Interviewer: How does an antibody grip a surface crowded with positive charge, yet broken up by acidic and nonpolar patches? That is the problem posed by this site on ribonuclease P protein component 4 from Candidatus Woesearchaeota.

The target is: MQIKGKRRHKRKPSKAVGNAKTLVSRLFSMADEANDRSLADRYVQIARKTAMKVKLKLDSCFKRRYCHNCHTYLRPSVNCRVRLRKNMVVYYCLDCKHFNRIGYKKKIQP

The starting antibody Fv is: VH: EVQLVESGGGLVKPGGSLKLSCTASGFSFSYYSMSWVRQTPEKRLEWVAFISYSGRYIYYPDTVKGRFTISRDNAENTLYLQMSSLKSEDTAIYYCAREYGSGFDYWGLGTTLTVSS VL: DIQMTQSPSSLSASLGGRVTITCKASQDVDGDLAWYQHKPGKGPRLLIHYASQLLPGIPSRFSGSGSGRDYSFSISNLEPEDVATYYCLQDNINFSFGAGTKLELK

Here is the predicted structure of the unmutated complex.
């Protein structure tokens, strides 16, 4: 085994990264189920903080679930509009009026 | 049942001030962004203020910017519109309205502001 | 600012008839278009949003269509309760209403 001063290919994720992935997934599920929007937004805030702490790149399925400007949890038809535009999905946040454009290869349903 | 009840309208002299209230019931008020919309004597509808569900984001058209202030108290389920430097052109019926995806799905019955001439 | 040009300003039609109202936006509003019914002493009632989607409880004799800048609203089988003023609303950029169309029965 050879390490050139830095970790390279073939290293398995640390326990901290694995734990963070699990917690992030749980937090987004809790945000989806929350009856209170402030609580849902808090879960998003905690998930983002958890990912940043261990430099975890969030999966696109989670990136689509909150506004990247105001960080509110997005619920299509309630607080956002979803449009498909060529190679993008556009999530228009109805709270802060920000267009969230996600560049892309797969179709996203509203 | 969703209800929005405006109050605080009246007769005010030009340059005066007035604060409108809108009390919400029958839904989770803090869940929804809200707006004030007015109907002029000419029967035109004009949007005059928007506030997001948390109160963090606020927008106005240029016609009222700097003179009107929208606010909300989510603990009291109440929306406010503080109006100052009132003009005769502000004479209207003022409605509070709940944003629902595209458009406003619930409106109050309105409260009338008359700016005396 | 998006200006909405609504036509006609008034209509007179017979019971059981059909009417059509149009709204033209000064720029593309991408289907972010709603239609309202307004009767004196009441708040406006949302009939259609997203250009063509009826709200729950709205009779199917109301319909909407259009895209881009050009939108239409129709009432078929007119009933006495349809006497009202009708407005379009765009909410693509801020909020702009059409000037309204007053519907009366002959």
């Amino acid at each position: 085994m050879q390490i050139k001063g830095k970790r390279r290919h073939k290293r398995k994720p640390s326990k901290a990264v694995g734990n963070a992935k699990t917690l992030v997934s749980r937090l987004f599920s809790m945000a989806d189920e929350a009856n209170d929007r402030s609580l849902a937004d808090r879960y998003v805030q905690i998930a983002r903080k958890t990912a940043m702490k261990v430099k975890l790149k969030l999966d696109s399925c989670f990136k689509r679930r909150y506004c990247h400007n105001c960080h509110t949890y997005l619920r299509p038809s309630v607080n956002c509009r979803v449009r498909l535009r060529k190679n993008m999905v556009v999530y228009y946040c109805l709270d802060c009026k920000h267009f969230n454009r996600i560049g892309y290869k797969k179709k996203i349903q509203p | 049942e969703v209800q929005l009840v405006e109050s605080g309208g009246g007769l005010v002299k030009p340059g005066g001030s007035l604060k409108l209230s809108c009390t919400a019931s029958g839904f989770s008020f803090s869940y929804y962004s809200m707006s004030w919309v007015r109907q002029t004597p000419e029967k035109r509808l004009e949007w005059v203020a928007f506030i997001s569900y948390s109160g963090r984001y606020i927008y106005y058209p240029d016609t009222v910017k700097g003179r009107f202030t929208i606010s909300r108290d989510n603990a009291e389920n109440t929306l406010y519109l503080q109006m100052s430097s009132l003009k005769s052109e502000d004479t209207a019926i003022y409605y509070c309205a709940r944003e629902y995806g595209s458009g406003f799905d619930y409106w109050g019955l309105g409260t009338t502001l008359t700016v005396s001439s | 600012d998006i200006q909405m040009t609504q036509s006609p300003s008034s209509l007179s039609a017979s019971l059981g008839g059909r009417v059509t109202i149009t709204c033209k936006a000064s720029q593309d509003v991408d289907g972010d278009l709603a239609w309202y019914q307004h009767k004196p002493g009441k708040g406006p009632r949302l009939l259609i949003h997203y250009a063509s989607q009826l709200l729950p409880g709205i009779p199917s004799r109301f319909s909407g269509s259009g895209s881009g800048r050009d939108y239409s609203f129709s009432i078929s089988n007119l009933e006495p309760e349809d006497v009202a003023t009708y407005y379009c609303l765009q909410d693509n950029i801020n909020f702009s209403f059409g000037a309204g169309t007053k519907l009366e029965l002959k």

Designer: Every structure and outcome here is a model's prediction, plausible but unverified by experiment. HC and LC mark the antibody's heavy and light chains, each numbered sequentially. At the start, LC carboxylates pair with target arginines, while HC aromatics lie against the target's helix and loops.

Interviewer: How does HC Y57V compare with the starting design?

Designer: It probably underperforms. This CDR-H2 tyrosine rests against target C70 and C96. Valine keeps only C96, apparently too short to span both.

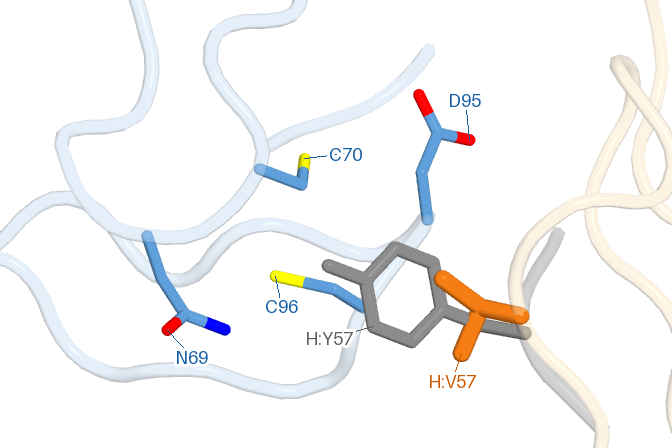
HC Y57V near target C70 and C96, with the old side chain gray, the new one orange and target residues blue. Throughout, dashed lines are the polar contacts of just the one model drawn; only those that persist from model to model count as bonds in the text.

Interviewer: Does LC D30W+F95E retain, exceed or fall short of the starting binding?

Designer: It is predicted to fall far short. In CDR-L1, D30 forms a salt bridge with target R85 and a backbone hydrogen bond to R83; F95, in CDR-L3, grazes target K97. The variant has no reliable placement on the target, and neither substitution can be singled out.

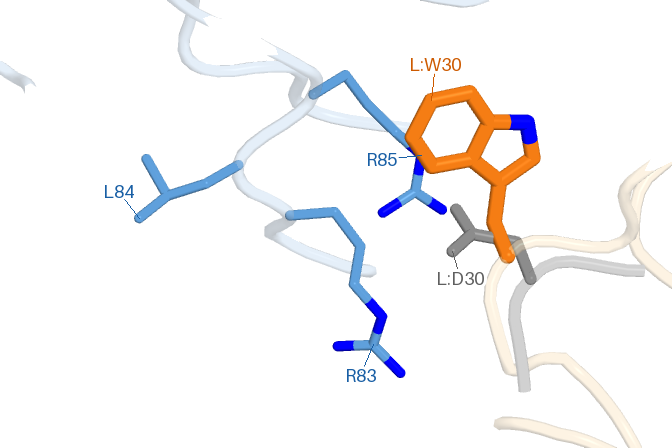
LC D30W beside target R83 and R85.

Interviewer: Does HC S102E+LC G31P loosen the hold?

Designer: Yes, the modelled hold is reduced. The CDR-H3 glutamate presses against target R81 and the CDR-L1 proline against R83, both previously just brushed. But the glutamate forms no salt bridge, and LC D30 loses its own with R85. Either substitution could be responsible.

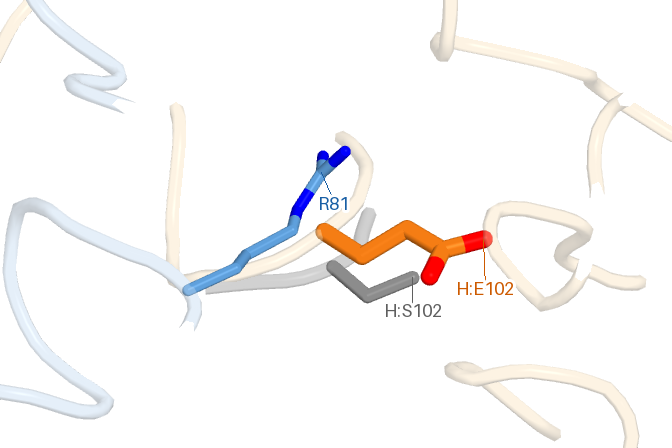
HC S102E next to target R81.

Interviewer: How does HC Y31G fare?

Designer: It probably matches the starting design, which stays. In CDR-H1, glycine gives up the tyrosine's packing on target R37 and V78 and its hydrogen bond to R75, but keeps the backbone bond to R37. New contacts may compensate: HC Y53 meets target T72, and HC Y100 meets V78.

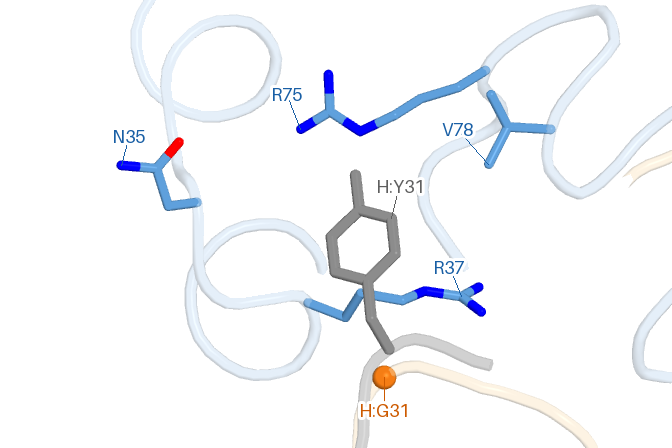
HC Y31G with target R37, R75 and V78.

Interviewer: Where does HC Y100T leave binding?

Designer: It exceeds the start in the prediction and becomes the current lead. This CDR-H3 tyrosine only skims target S77, and threonine lightly touches S77, V78 and L94. The smaller residue seems to let its neighbors settle: HC Y32 now packs against target V78, and HC E99 against L94. That apparently outweighs lost backbone hydrogen bonds from HC G101 to target R81 and LC D30 to target R83.

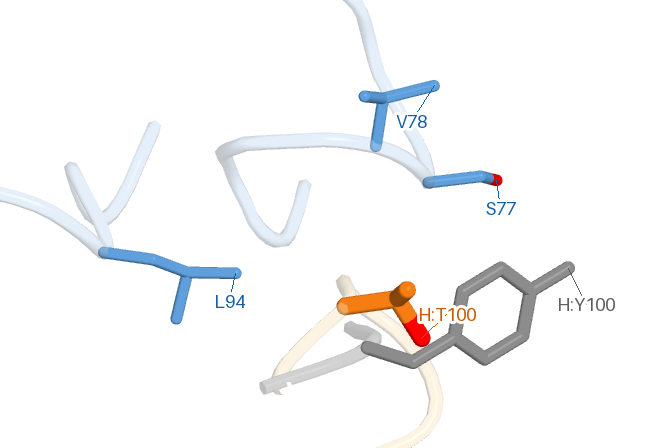
HC Y100T among target S77, V78 and L94.

Interviewer: Does HC S52R weaken the current lead's grip?

Designer: Yes, the predicted loss is large. This CDR-H2 serine sits against target D95. Arginine might seem a natural partner for aspartate, but no convincing complex emerges, perhaps because so long a side chain cannot fit.

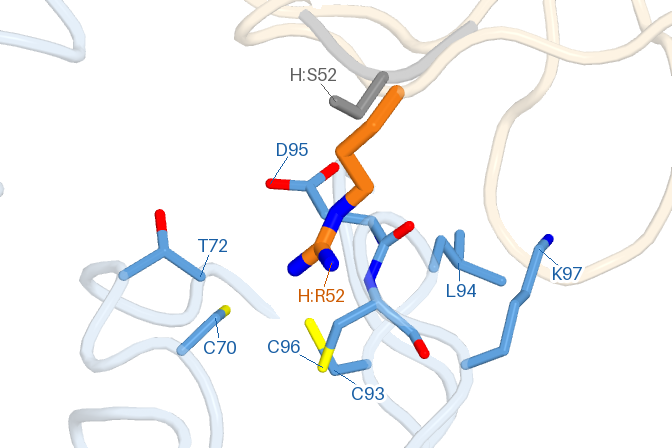
HC S52R laid onto the earlier design's pose, near target D95 and C96.

Interviewer: How does HC Y53K+Y59K compare?

Designer: It probably underperforms by a wide margin. Both tyrosines are in CDR-H2. Y53 lies against target R37 and D95 and hydrogen bonds to D41; Y59 bonds to the target C96 backbone and leans on K97. With lysines, the binding position becomes uncertain. Lost rings and added positive charge near basic residues are plausible causes, though this step cannot separate the two positions.

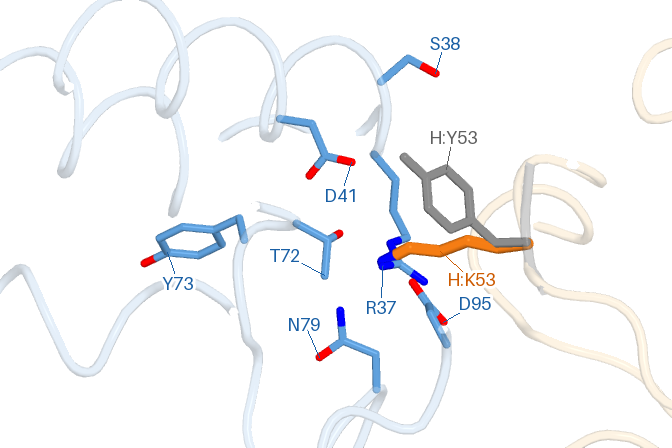
HC Y53K laid onto the earlier design's pose, near target R37, D41 and D95.

Interviewer: What becomes of binding with HC Y31F?

Designer: The model has it retained, and the current lead stands. Without the hydroxyl, contact with target R75 disappears, but the ring still covers N35, D36, R37 and V78, and the backbone bond to R37 survives. The hydroxyl looks dispensable.

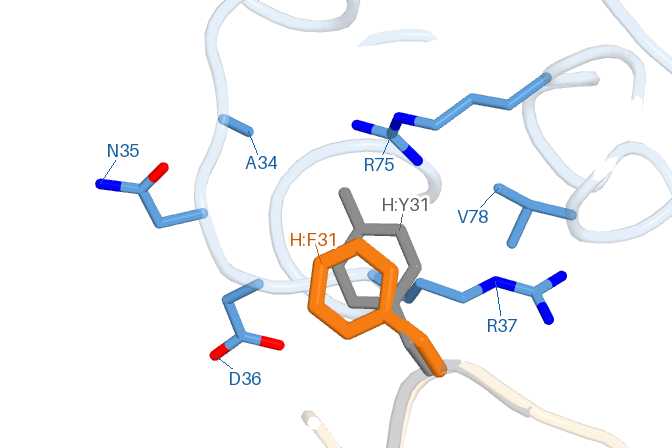
HC Y31F against target N35, D36, R37 and V78.

Interviewer: Does HC Y32A reduce the hold?

Designer: Yes, sharply, in the prediction. This CDR-H1 tyrosine packs against target V78, whereas alanine makes no lasting contact. The ring probably shields that nonpolar side chain, and may also support the antibody's own loops.

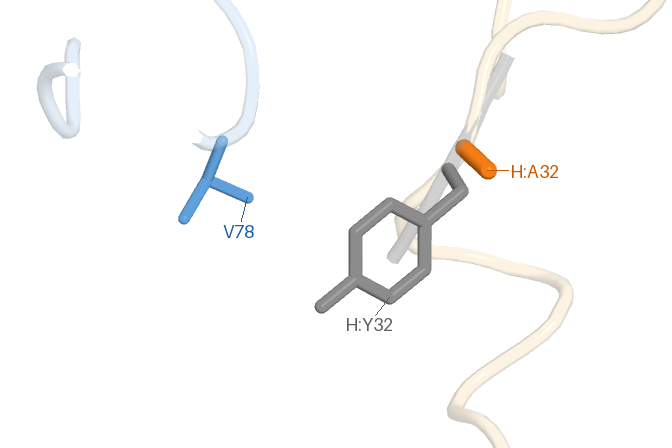
HC Y32A opposite target V78.

Interviewer: How does LC D30G measure up?

Designer: It probably matches the current lead, so it is not adopted. The salt bridge to target R85 gives way to a backbone hydrogen bond with the same residue. That charge pair appears replaceable.

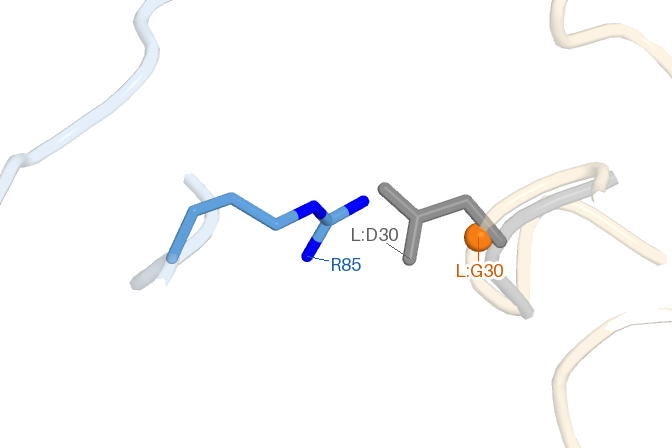
LC D30G beside target R85.

Interviewer: Does HC S52N retain the current lead's binding?

Designer: It is predicted to exceed it, and is carried forward. Asparagine keeps serine's packing against target D95 and adds a hydrogen bond to it. HC S33 switches from D95 to the target L94 backbone, while HC Y31 trades target R75 for the N35 backbone. A compact amide seems to serve this carboxylate where arginine could not.

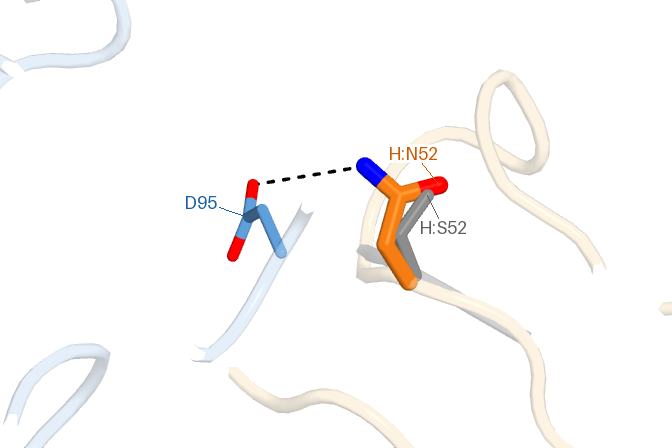
HC S52N facing target D95.

Interviewer: Is the hold any weaker with HC Y57D?

Designer: Yes, the computed hold is weaker. Aspartate still touches target D95 and C96 but, like valine, misses C70, and HC S33 loses its bond to the target L94 backbone. Reach again seems to matter, and repulsion from D95 may add to the cost.

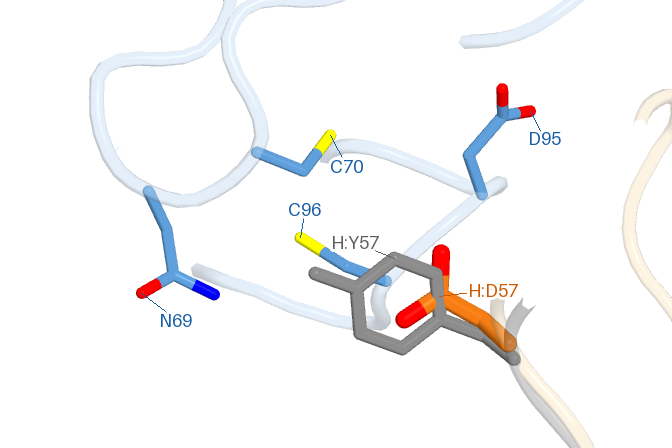
HC Y57D near target C70, D95 and C96.

Interviewer: How does HC Y31F+G101P compare?

Designer: It probably outperforms the current lead, and both substitutions are kept. In CDR-H3, proline replaces glycine's backbone hydrogen bond to target S77 with packing across S77, V78, C80 and L94. Phenylalanine drops the hydroxyl's bonds to the target N35 and D36 backbone but packs against D36 and V78. Y31F alone was neutral earlier, which points toward proline, although that comparison predates S52N.

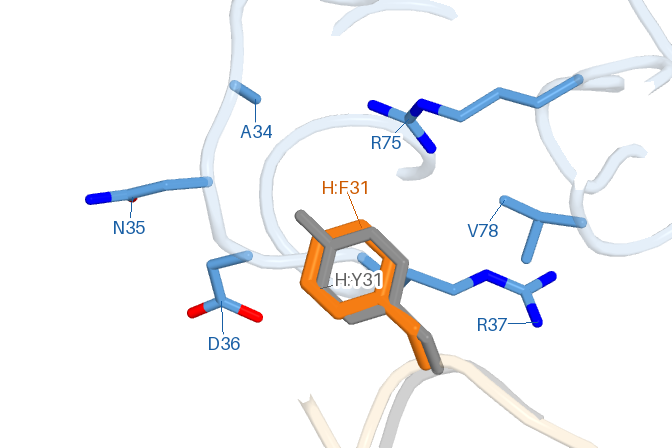
HC Y31F with target N35, D36, R37 and V78.

Interviewer: Does HC Y59V keep that level of binding?

Designer: It falls short in the model. Valine loses the hydrogen bond to the target C96 backbone and the packing on C96 and K97. Nearby, HC R56 releases the target C70 backbone, and HC N52 shifts from the side chain of target D95 to its backbone. The tyrosine seems to steady the whole of CDR-H2.

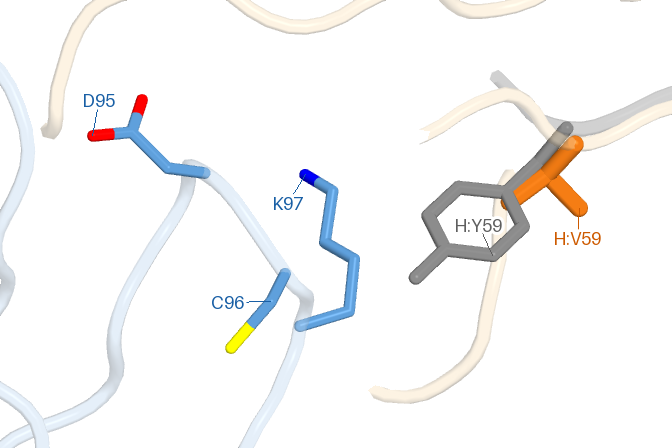
HC Y59V near target C96 and K97.

Interviewer: Does HC P101V lessen the hold?

Designer: Yes, a steep drop is predicted. Valine still meets target S77, V78 and L94 and gains a backbone bond to R81, but it misses C80, and HC Y32 comes away from V78. Its branched shape may displace that tyrosine, echoing Y32A.

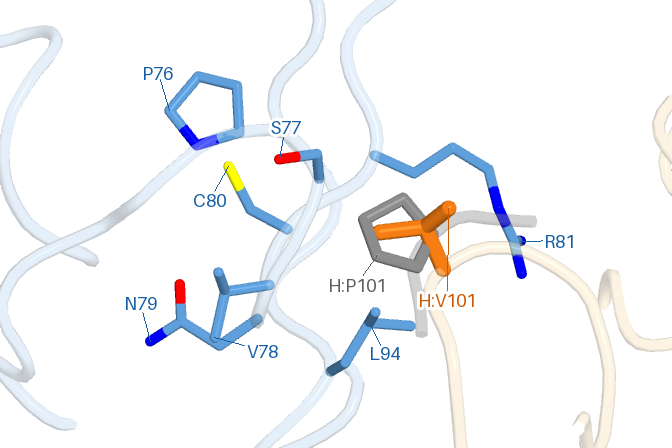
HC P101V among target S77, V78, C80 and L94.

Interviewer: And how does HC P101D compare?

Designer: It probably matches the current lead, so proline stays. Aspartate gives up target V78, C80 and L94, yet hydrogen bonds to the S77 backbone and rests against S77 and R81. Polar contacts in these basic surroundings may compensate, and HC Y32 stays on V78. Nonpolar packing is apparently only one way to fill this position.

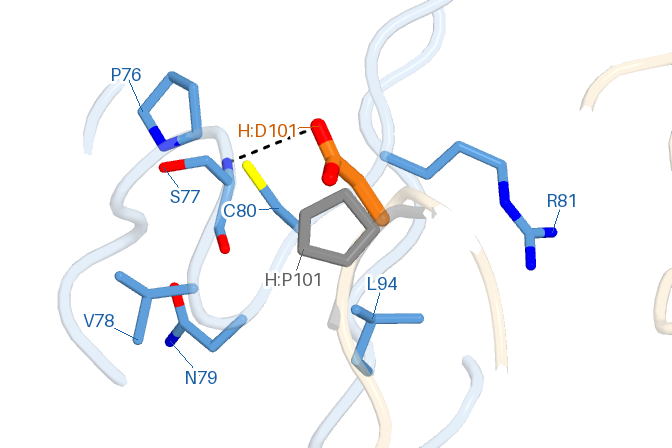
HC P101D beside target S77 and R81.

Interviewer: Which design is best overall?

Designer: The one carrying HC Y31F+S52N+Y100T+G101P. It is predicted to bind far better than the start, with a confidently modelled interface.

Its sequence is: VH: EVQLVESGGGLVKPGGSLKLSCTASGFSFSFYSMSWVRQTPEKRLEWVAFINYSGRYIYYPDTVKGRFTISRDNAENTLYLQMSSLKSEDTAIYYCARETPSGFDYWGLGTTLTVSS VL: DIQMTQSPSSLSASLGGRVTITCKASQDVDGDLAWYQHKPGKGPRLLIHYASQLLPGIPSRFSGSGSGRDYSFSISNLEPEDVATYYCLQDNINFSFGAGTKLELK

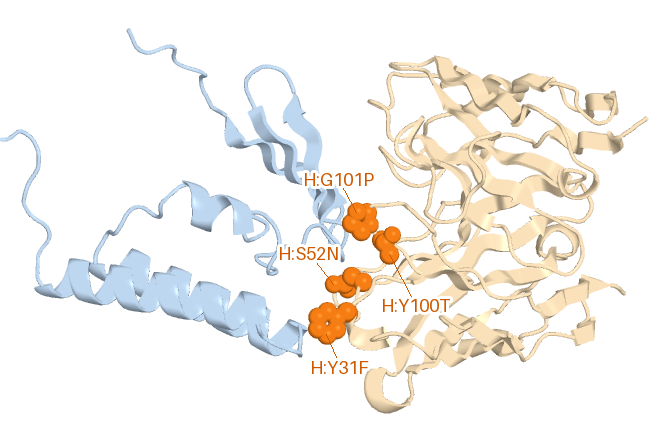
The final complex, with the target pale blue, the binder pale orange and side chains that differ from the start as orange spheres.

Interviewer: What does this target want from a binder?

Designer: The predictions favor tyrosine at HC 32 against target V78, and at HC 57 and 59 along target C70, C96 and K97. They favor a compact hydrogen bond donor at HC 52 for target D95, threonine over tyrosine at HC 100, and proline or aspartate at HC 101. HC 31 and LC 30 are more forgiving, each tolerating glycine.

The modelled interface also rests on HC Y53 bonding to target D41, HC E99 pairing with target K97, and LC D32 and D91 engaging the target's R81 and R83 patch, though no step probes these individually.

The predictions disfavor shrinking the tyrosines at HC 32, 57 or 59, arginine at HC 52, valine at HC 101, and the combinations HC Y53K+Y59K, LC D30W+F95E and HC S102E+LC G31P. Even on this highly charged surface, an opposite charge seems useful only where the side chain fits.